Scientist: The target is a CheW-like domain-containing protein from Myxococcia, with this sequence: METSEARKEWLTFFLAGEEYAVAIEQVREILKAPDITEVPRAPAHVLGVIMVRGEVIAILDLRRRLGLPAATPGRQARVLVCDAGDGPRGLLVDAVSNVVRLPPSSVEALPSGIGGPSAEYIAGIGRDRDRLFILLDLAAVLRDAAPGRPVEAR

The starting minibinder is: MSKAERLFEKLKEVFEEDEELKKALEKTAEEIGINLEESDDEDEFEKIKEVYKEMAGSDVFQYALDKAKELDEEGLTGESQLEFLRFIN

Backbone model:
Amino acid sequence: METSEARKEWLTFFLAGEEYAVAIEQVREILKAPDITEVPRAPAHVLGVIMVRGEVIAILDLRRRLGLPAATPGRQARVLVCDAGDGPRGLLVDAVSNVVRLPPSSVEALPSGIGGPSAEYIAGIGRDRDRLFILLDLAAVLRDAAPGRPVEAR
Amino acid sequence: MSKAERLFEKLKEVFEEDEELKKALEKTAEEIGINLEESDDEDEFEKIKEVYKEMAGSDVFQYALDKAKELDEEGLTGESQLEFLRFIN
Repeated sequence: METSEARKEWLTFFLAGEEYAVAIEQVREILKAPDITEVPRAPAHVLGVIMVRGEVIAILDLRRRLGLPAATPGRQARVLVCDAGDGPRGLLVDAVSNVVRLPPSSVEALPSGIGGPSAEYIAGIGRDRDRLFILLDLAAVLRDAAPGRPVEAR
Repeated sequence: MSKAERLFEKLKEVFEEDEELKKALEKTAEEIGINLEESDDEDEFEKIKEVYKEMAGSDVFQYALDKAKELDEEGLTGESQLEFLRFIN
């Protein structure tokens, strides 16, 4: 019986010419990429911070975390404000694309040993007709990017 | 009316009032074989959703979204855009 299984919703976006996705329920909002304030001695994968309604949010360099070539953000760049469980974090992406609904059967796990160091950030590969999506494990992506406290000045 | 529905309606206004955006919408509809002019209200709604899905991710559509958010008196946000994308898909 081909009973419709619960489809998970993914927000897709572009990064270095490839289409990626994150679970939409982990995304709080989409912002135009603002001028990011660099933080001295921040971890290499942290681009800086932005202020959103009085909250300081660290912006992660997803390209660096995934081992992708660096690039200057274009006009279409956006920040995905995501819930990390212990506070919001932003992901800078090249452009937001769409929402897709994928049944679990359309998601293949990344085979062991594939993907190199970036494999720990990938939840799988999603397929929708002739499109492929690299599905991110946000819990893994956001690990080690603890939110800054408003009073973390030393 | 939900924030997604408000954004949808504001987009219709933007695409109707800007000739370049109107042409882009009509071009996309033609490319995917959708006739917007011969529909009742329910069919038009679904057809427009299909055209927006095709345009999503394009520079033109992002421009129209930004313009629609500027025109809303209640202040549509990045949360509204997220809800809108879920709404049309």

Colleague: All structures and binding effects here are computed predictions, not experimental findings.

Scientist: The first round changes the binder's Lys53 to Tyr and Asp59 to Asn. Should this be considered a gain-of-binding variant?

Colleague: No, predicted binding falls sharply. Lys53, in helix 3, makes a backbone hydrogen bond to target Asn98, and Asp59, in helix 4, rests against target Gln76. The variant has no reliable placement, and neither mutation can be blamed alone. The starting design stays.

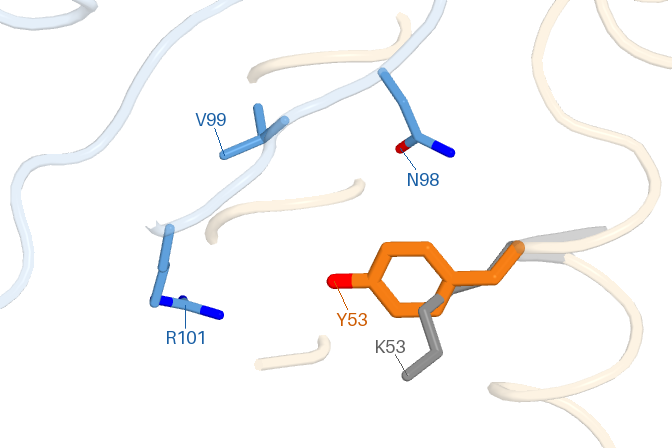
Lys53 to Tyr is overlaid on the earlier pose near target Asn98, Val99 and Arg101, with the old side chain gray, the new one orange and target residues blue. The close-ups each come from a single predicted structure, whose polar contacts are dashed; the text goes by what most predictions agree on, which may be fewer bonds.

Scientist: Would changing the binder's Asp66 to Tyr leave binding unaffected?

Colleague: No, it is expected to drop steeply. Asp66, in helix 4, forms salt bridges with target Lys32 and Arg78. Tyrosine is bulky and uncharged, which may explain why no dependable complex emerges.

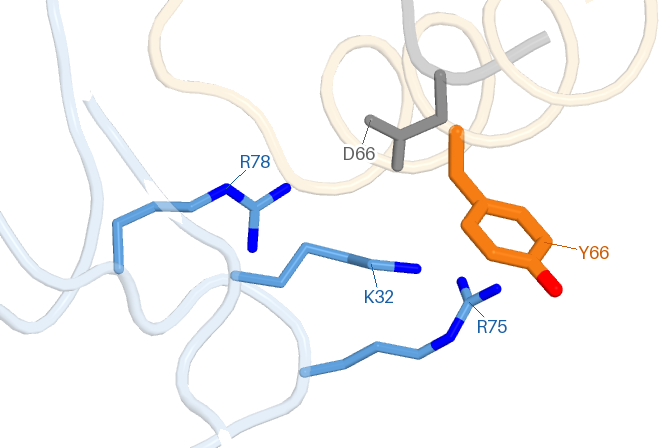
Asp66 to Tyr is shown with target Lys32, Arg75 and Arg78.

Scientist: After Gly78 to Tyr and Asn89 to Met, does the binder attach better?

Colleague: No, it is predicted to attach far less well, with no clear position on the target. Gly78, in helix 5, grazes target Glu29 and Ile30, while the terminal Asn89 hydrogen-bonds to target Asn98 and, through its backbone, Arg101. Either crowding or the loss of a polar side chain could be responsible.

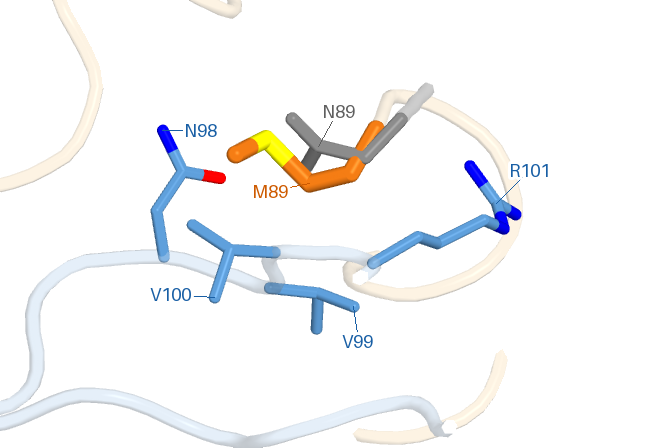
Asn89 to Met is overlaid on the earlier pose beside target Asn98, Val99 and Arg101.

Scientist: Do Gln62 to His and Glu73 to Pro give the binder a gain in binding?

Colleague: Yes, it gains predicted binding and becomes the best design so far. Gln62, in helix 4, lies against target Gln76 and Arg78. Histidine keeps the Gln76 contact and adds a hydrogen bond to the backbone of target Val96. Binder position 73, in a loop, has no lasting target contact either way. The new bond is a plausible cause, though this round cannot separate the mutations.

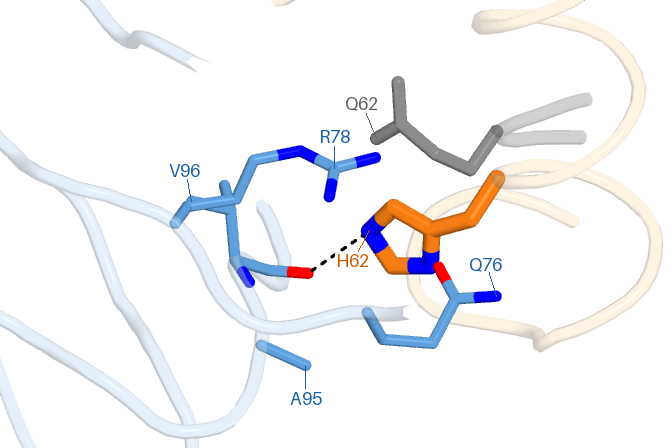
Gln62 to His is shown among target Gln76, Arg78, Ala95 and Val96.

Scientist: On that new binder, is it true that Asp41 to Pro would leave binding unaffected?

Colleague: No, computed binding rises, and the mutation is kept. Neither residue at this helix 3 position holds a target contact, although elsewhere binder Asp59 settles against target Gln76. The contacts do not really explain the gain. Proline restricts the backbone and might steady the binder's fold.

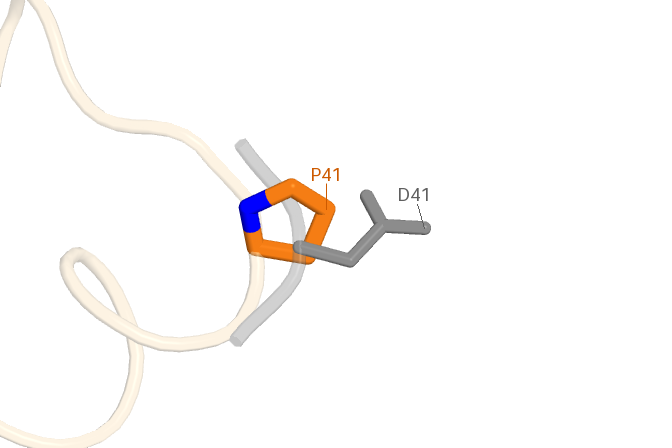
Asp41 to Pro is shown with no target residue close enough to draw.

Scientist: Can you say whether the binder attaches better after Leu85 to Val?

Colleague: It attaches far less well in the prediction. Leu85, in helix 5, lightly brushes target Leu11, Ile30 and the strand from Val96 to Val99. With valine, no trustworthy arrangement appears. It is shorter and less suited to a helix, so it may fit this largely nonpolar patch poorly.

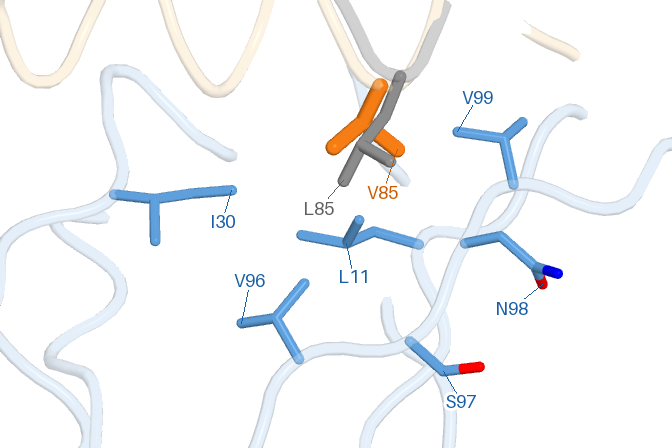
Leu85 to Val is shown with target Leu11, Ile30, Val96 and Val99.

Scientist: Should a binder with Ala56 to Ile and Leu85 to Pro count as a gain-of-binding variant?

Colleague: No, the modelled loss is large. Ala56, in helix 3, only skims target Ser97 and Asn98, and the variant cannot be placed with confidence. Isoleucine could crowd that strand, while proline could distort helix 5 as well as removing leucine's light contacts. Their effects cannot be separated.

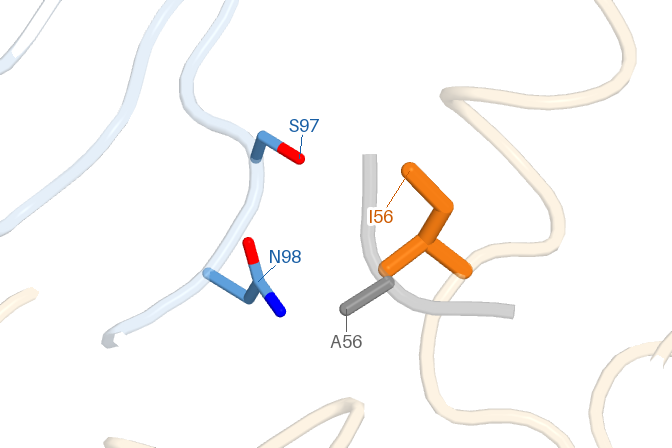
Ala56 to Ile is shown beside target Ser97 and Asn98.

Scientist: Would binding stay the same with the binder's Asp59 to Glu?

Colleague: No, it is predicted to rise, making this the best design so far. Both residues lie against target Gln76, and binder His62 gains a backbone hydrogen bond to target Arg78. Glutamate carries the same charge on a longer arm, which perhaps lets helix 4 sit more comfortably.

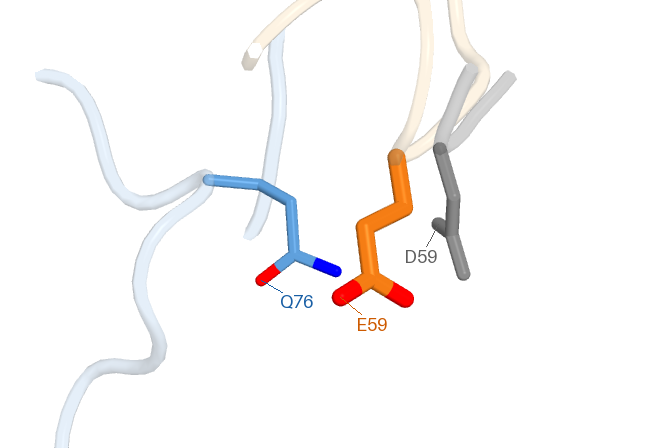
Asp59 to Glu is shown beside target Gln76.

Scientist: With Gly78 to Lys, does the binder attach better than before?

Colleague: No, predicted attachment is much weaker. In the best design so far, Gly78 and target Ile30 share a hydrogen bond between their backbones. Lysine loses it and leans on target Leu31 instead. Binder Glu79 comes near the like-charged target Glu29, and binder His62 loses its hold on target Arg78. The close backbone approach probably leaves little room for a side chain.

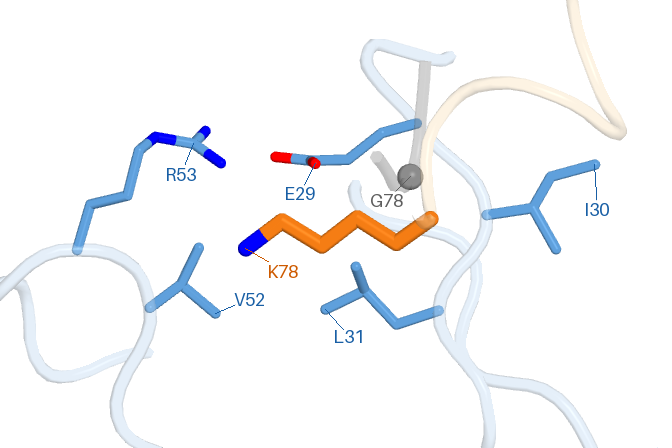
Gly78 to Lys is shown with target Glu29, Ile30 and Leu31.

Scientist: Is there a gain in binding from the binder's Glu59 to Asn together with Gly78 to Asp?

Colleague: No, a large loss is predicted, with no credible bound structure. The mutations disturb the residues that meet target Gln76 and Ile30, respectively. That fits a need for glycine at position 78, but removing the charge at 59 may also contribute.

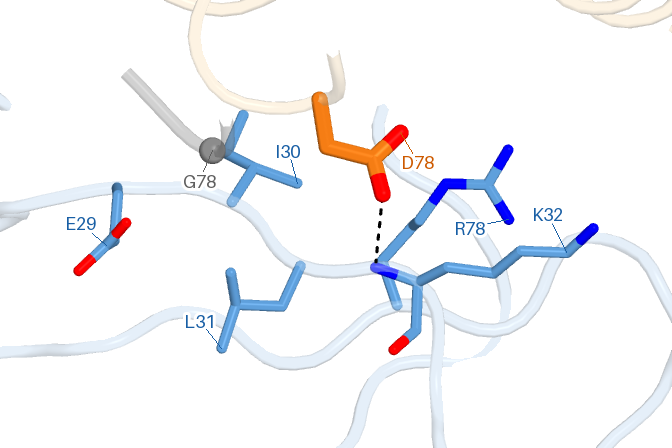
Gly78 to Asp is shown with target Glu29, Ile30, Leu31 and Lys32.

Scientist: Is it true that the binder's Lys53 to Asp would make no difference?

Colleague: No, modelled binding drops a long way. The backbone hydrogen bond to target Asn98 gives way to a glancing touch. Binder His62 also loses target Gln76 and Arg78, while bonding to the backbone of target Ser97. Reversing the charge or weakening helix 3 may shift the interface, so a side chain can matter even where the backbone makes the contact.

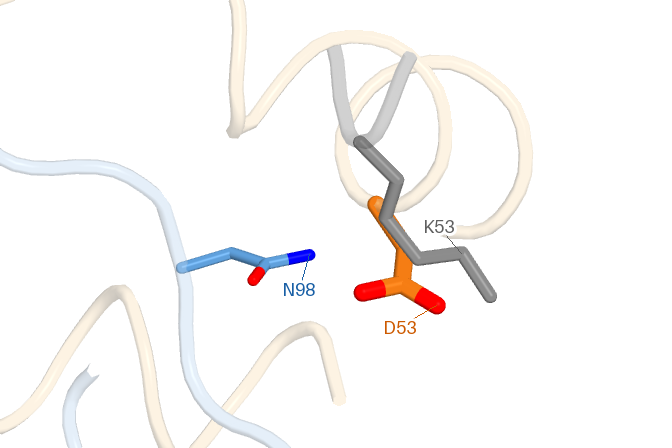
Lys53 to Asp is shown beside target Asn98.

Scientist: Does the binder hold on better after Leu82 to Glu and Asn89 to Gln?

Colleague: No, it is expected to hold less well. Leu82, in helix 5, nestles against target Ile24, Val27 and Ile30, and Asn89 engages target Asn98, Val99 and Arg101. The variant sits differently, and neither new residue keeps a stable contact. A charge would suit leucine's nonpolar patch poorly, though either mutation could drive the shift.

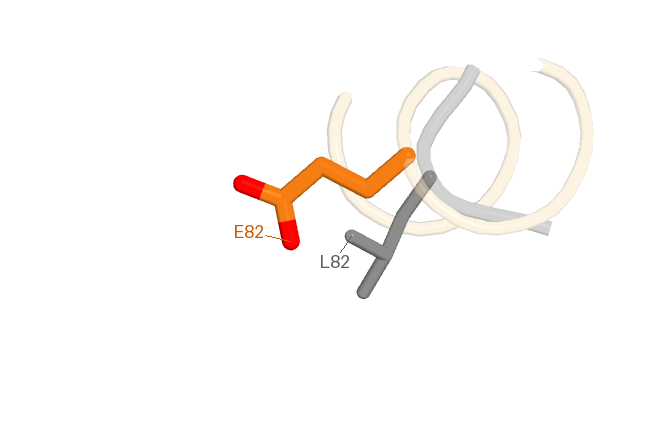
Leu82 to Glu is shown with the old binder overlaid on the new pose and no target residue close enough to draw.

Scientist: Should the binder's Leu82 to Val be considered a gain-of-binding mutation?

Colleague: No, it loses predicted binding. Valine still meets target Ile24 and Ile30, but trades Val27 for Glu29. Being hydrophobic seems insufficient here, and leucine's reach probably matters too.

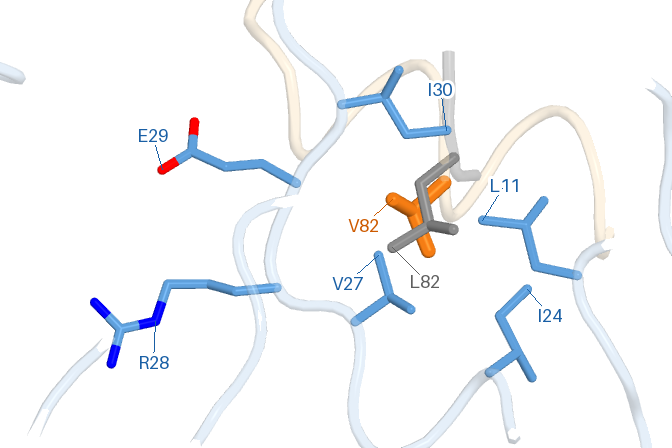
Leu82 to Val is shown among target Ile24, Val27, Glu29 and Ile30.

Scientist: Would Gly57 to Asn and His62 to Leu in the binder leave binding unaffected?

Colleague: No, computed binding falls heavily. In a loop, Asn57 presses against target Phe14 and Ser97, which glycine only grazes. Leu62 keeps target Gln76 but loses Ala95 and the hydrogen bonds to Arg78 and Val96. Binder Lys53 and Asn89 also lose their bonds to target Asn98. Lost hydrogen bonding may outweigh the added packing, but neither mutation is tested alone.

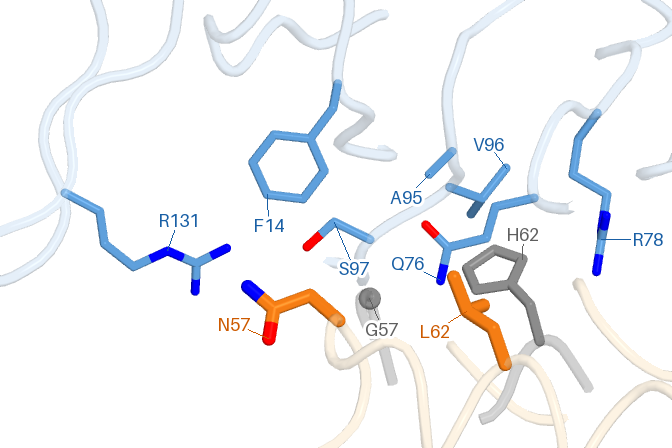
His62 to Leu and Gly57 to Asn are shown with target Phe14, Gln76, Arg78, Val96 and Ser97.

Scientist: Does the binder attach better with His62 to Gln, which restores the starting residue?

Colleague: No, less well, according to the prediction. Glutamine touches target Gln76 and Arg78 but lacks histidine's hydrogen bonds and its contact with target Ala95. Binder Asp66 also loses its salt bridge to target Lys32. This isolates histidine's benefit, and suggests that its ring positions a hydrogen bond better than a flexible amide does.

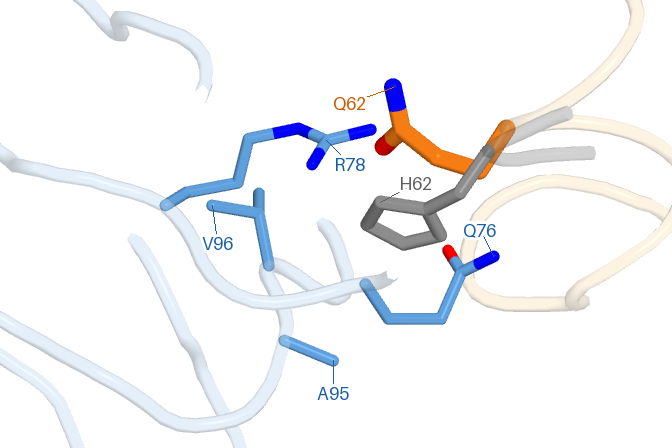
His62 to Gln is shown among target Gln76, Arg78, Ala95 and Val96.

Scientist: Do Ala56 to Tyr and Gln81 to Tyr make the binder a gain-of-binding variant?

Colleague: No, predicted binding is far poorer. Ala56 skims the target strand from Val96 to Asn98, and Gln81, in helix 5, rests on target Ile30. With the tyrosines, no convincing complex forms. The rings may be too large, at either position or both.

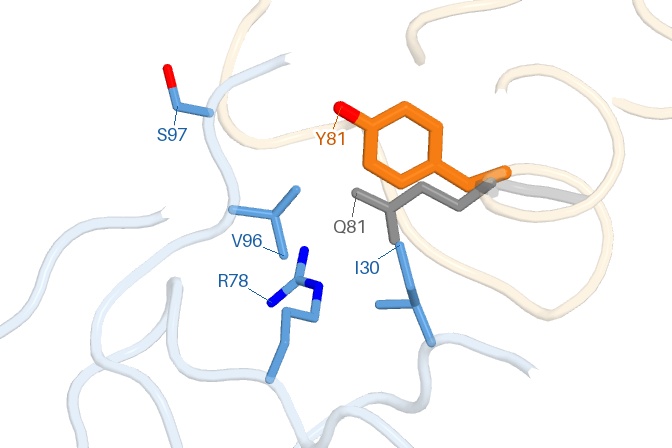
Gln81 to Tyr is shown with target Ile30, Arg78, Val96 and Ser97.

Scientist: Is it true that the binder's Asp66 to Glu would leave binding as it is?

Colleague: No, a steep drop is expected. Glutamate keeps the salt bridge to target Arg78 but loses Lys32. Binder His62 loses target Gln76, Ala95 and its hydrogen bond to Arg78, while binder Glu79 approaches the like-charged target Glu29. Since the charge is unchanged, aspartate's shorter length seems to matter.

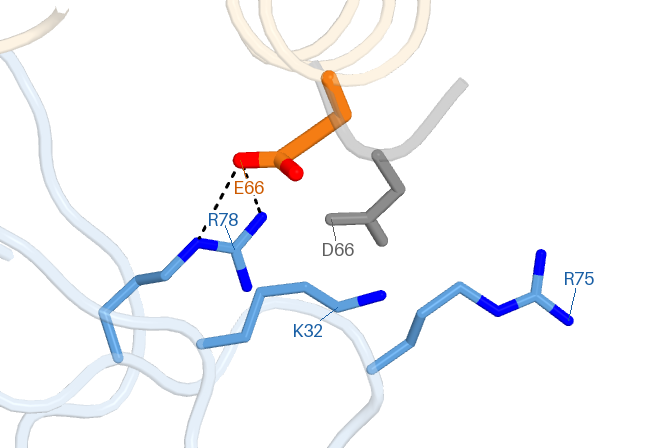
Asp66 to Glu is shown with target Lys32, Arg75 and Arg78.

Scientist: After Leu85 to Glu, does the binder attach better?

Colleague: No, modelled attachment is far weaker, and the binder's placement becomes uncertain. Glutamate would bring a charge to where leucine brushes target Leu11, Ile30, Val96 and Val99, which is probably costly on such a nonpolar surface.

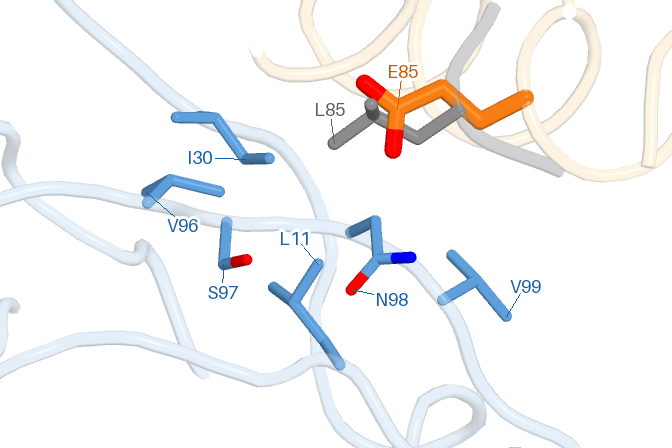
Leu85 to Glu is shown with target Leu11, Ile30, Val96 and Val99.

Scientist: Which design is best overall?

Colleague: The one carrying Asp41 to Pro, Asp59 to Glu, Gln62 to His and Glu73 to Pro. It is predicted to bind far better than the start, with a confidently modelled interface. Its sequence is: MSKAERLFEKLKEVFEEDEELKKALEKTAEEIGINLEESDPEDEFEKIKEVYKEMAGSEVFHYALDKAKELDPEGLTGESQLEFLRFIN

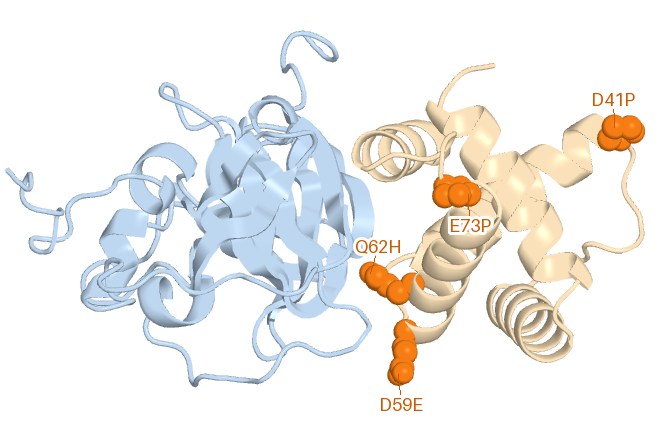
The whole final complex is shown with the target pale blue, the binder pale orange and side chains that differ from the start as orange spheres.

Scientist: What does this target want from a binder?

Colleague: On binder helix 4, the predictions favor precisely sized polar residues: Glu59 against target Gln76, His62 bonding to the backbone of target Val96, and the short acidic Asp66 pairing with target Lys32 and Arg78.

On helix 5, they favor Gly78 for a close approach to the backbone of target Ile30, with Leu82 and Leu85 over the neighboring nonpolar surface. They also keep binder Gln81 on target Ile30, and binder Lys53 and Asn89 bonding to target Asn98. Binder Arg86 pairs with target Glu9, though no round tests it. Away from the interface, Pro41 helps, while Pro73's own contribution is unknown.

The predictions argue against a side chain at binder position 78, shorter or acidic replacements for those leucines, a larger residue at 66, aspartate at 53, or giving up His62. Bulk at 56 or 81 and changes at 89 also look unfavorable, but that evidence comes only from paired mutations.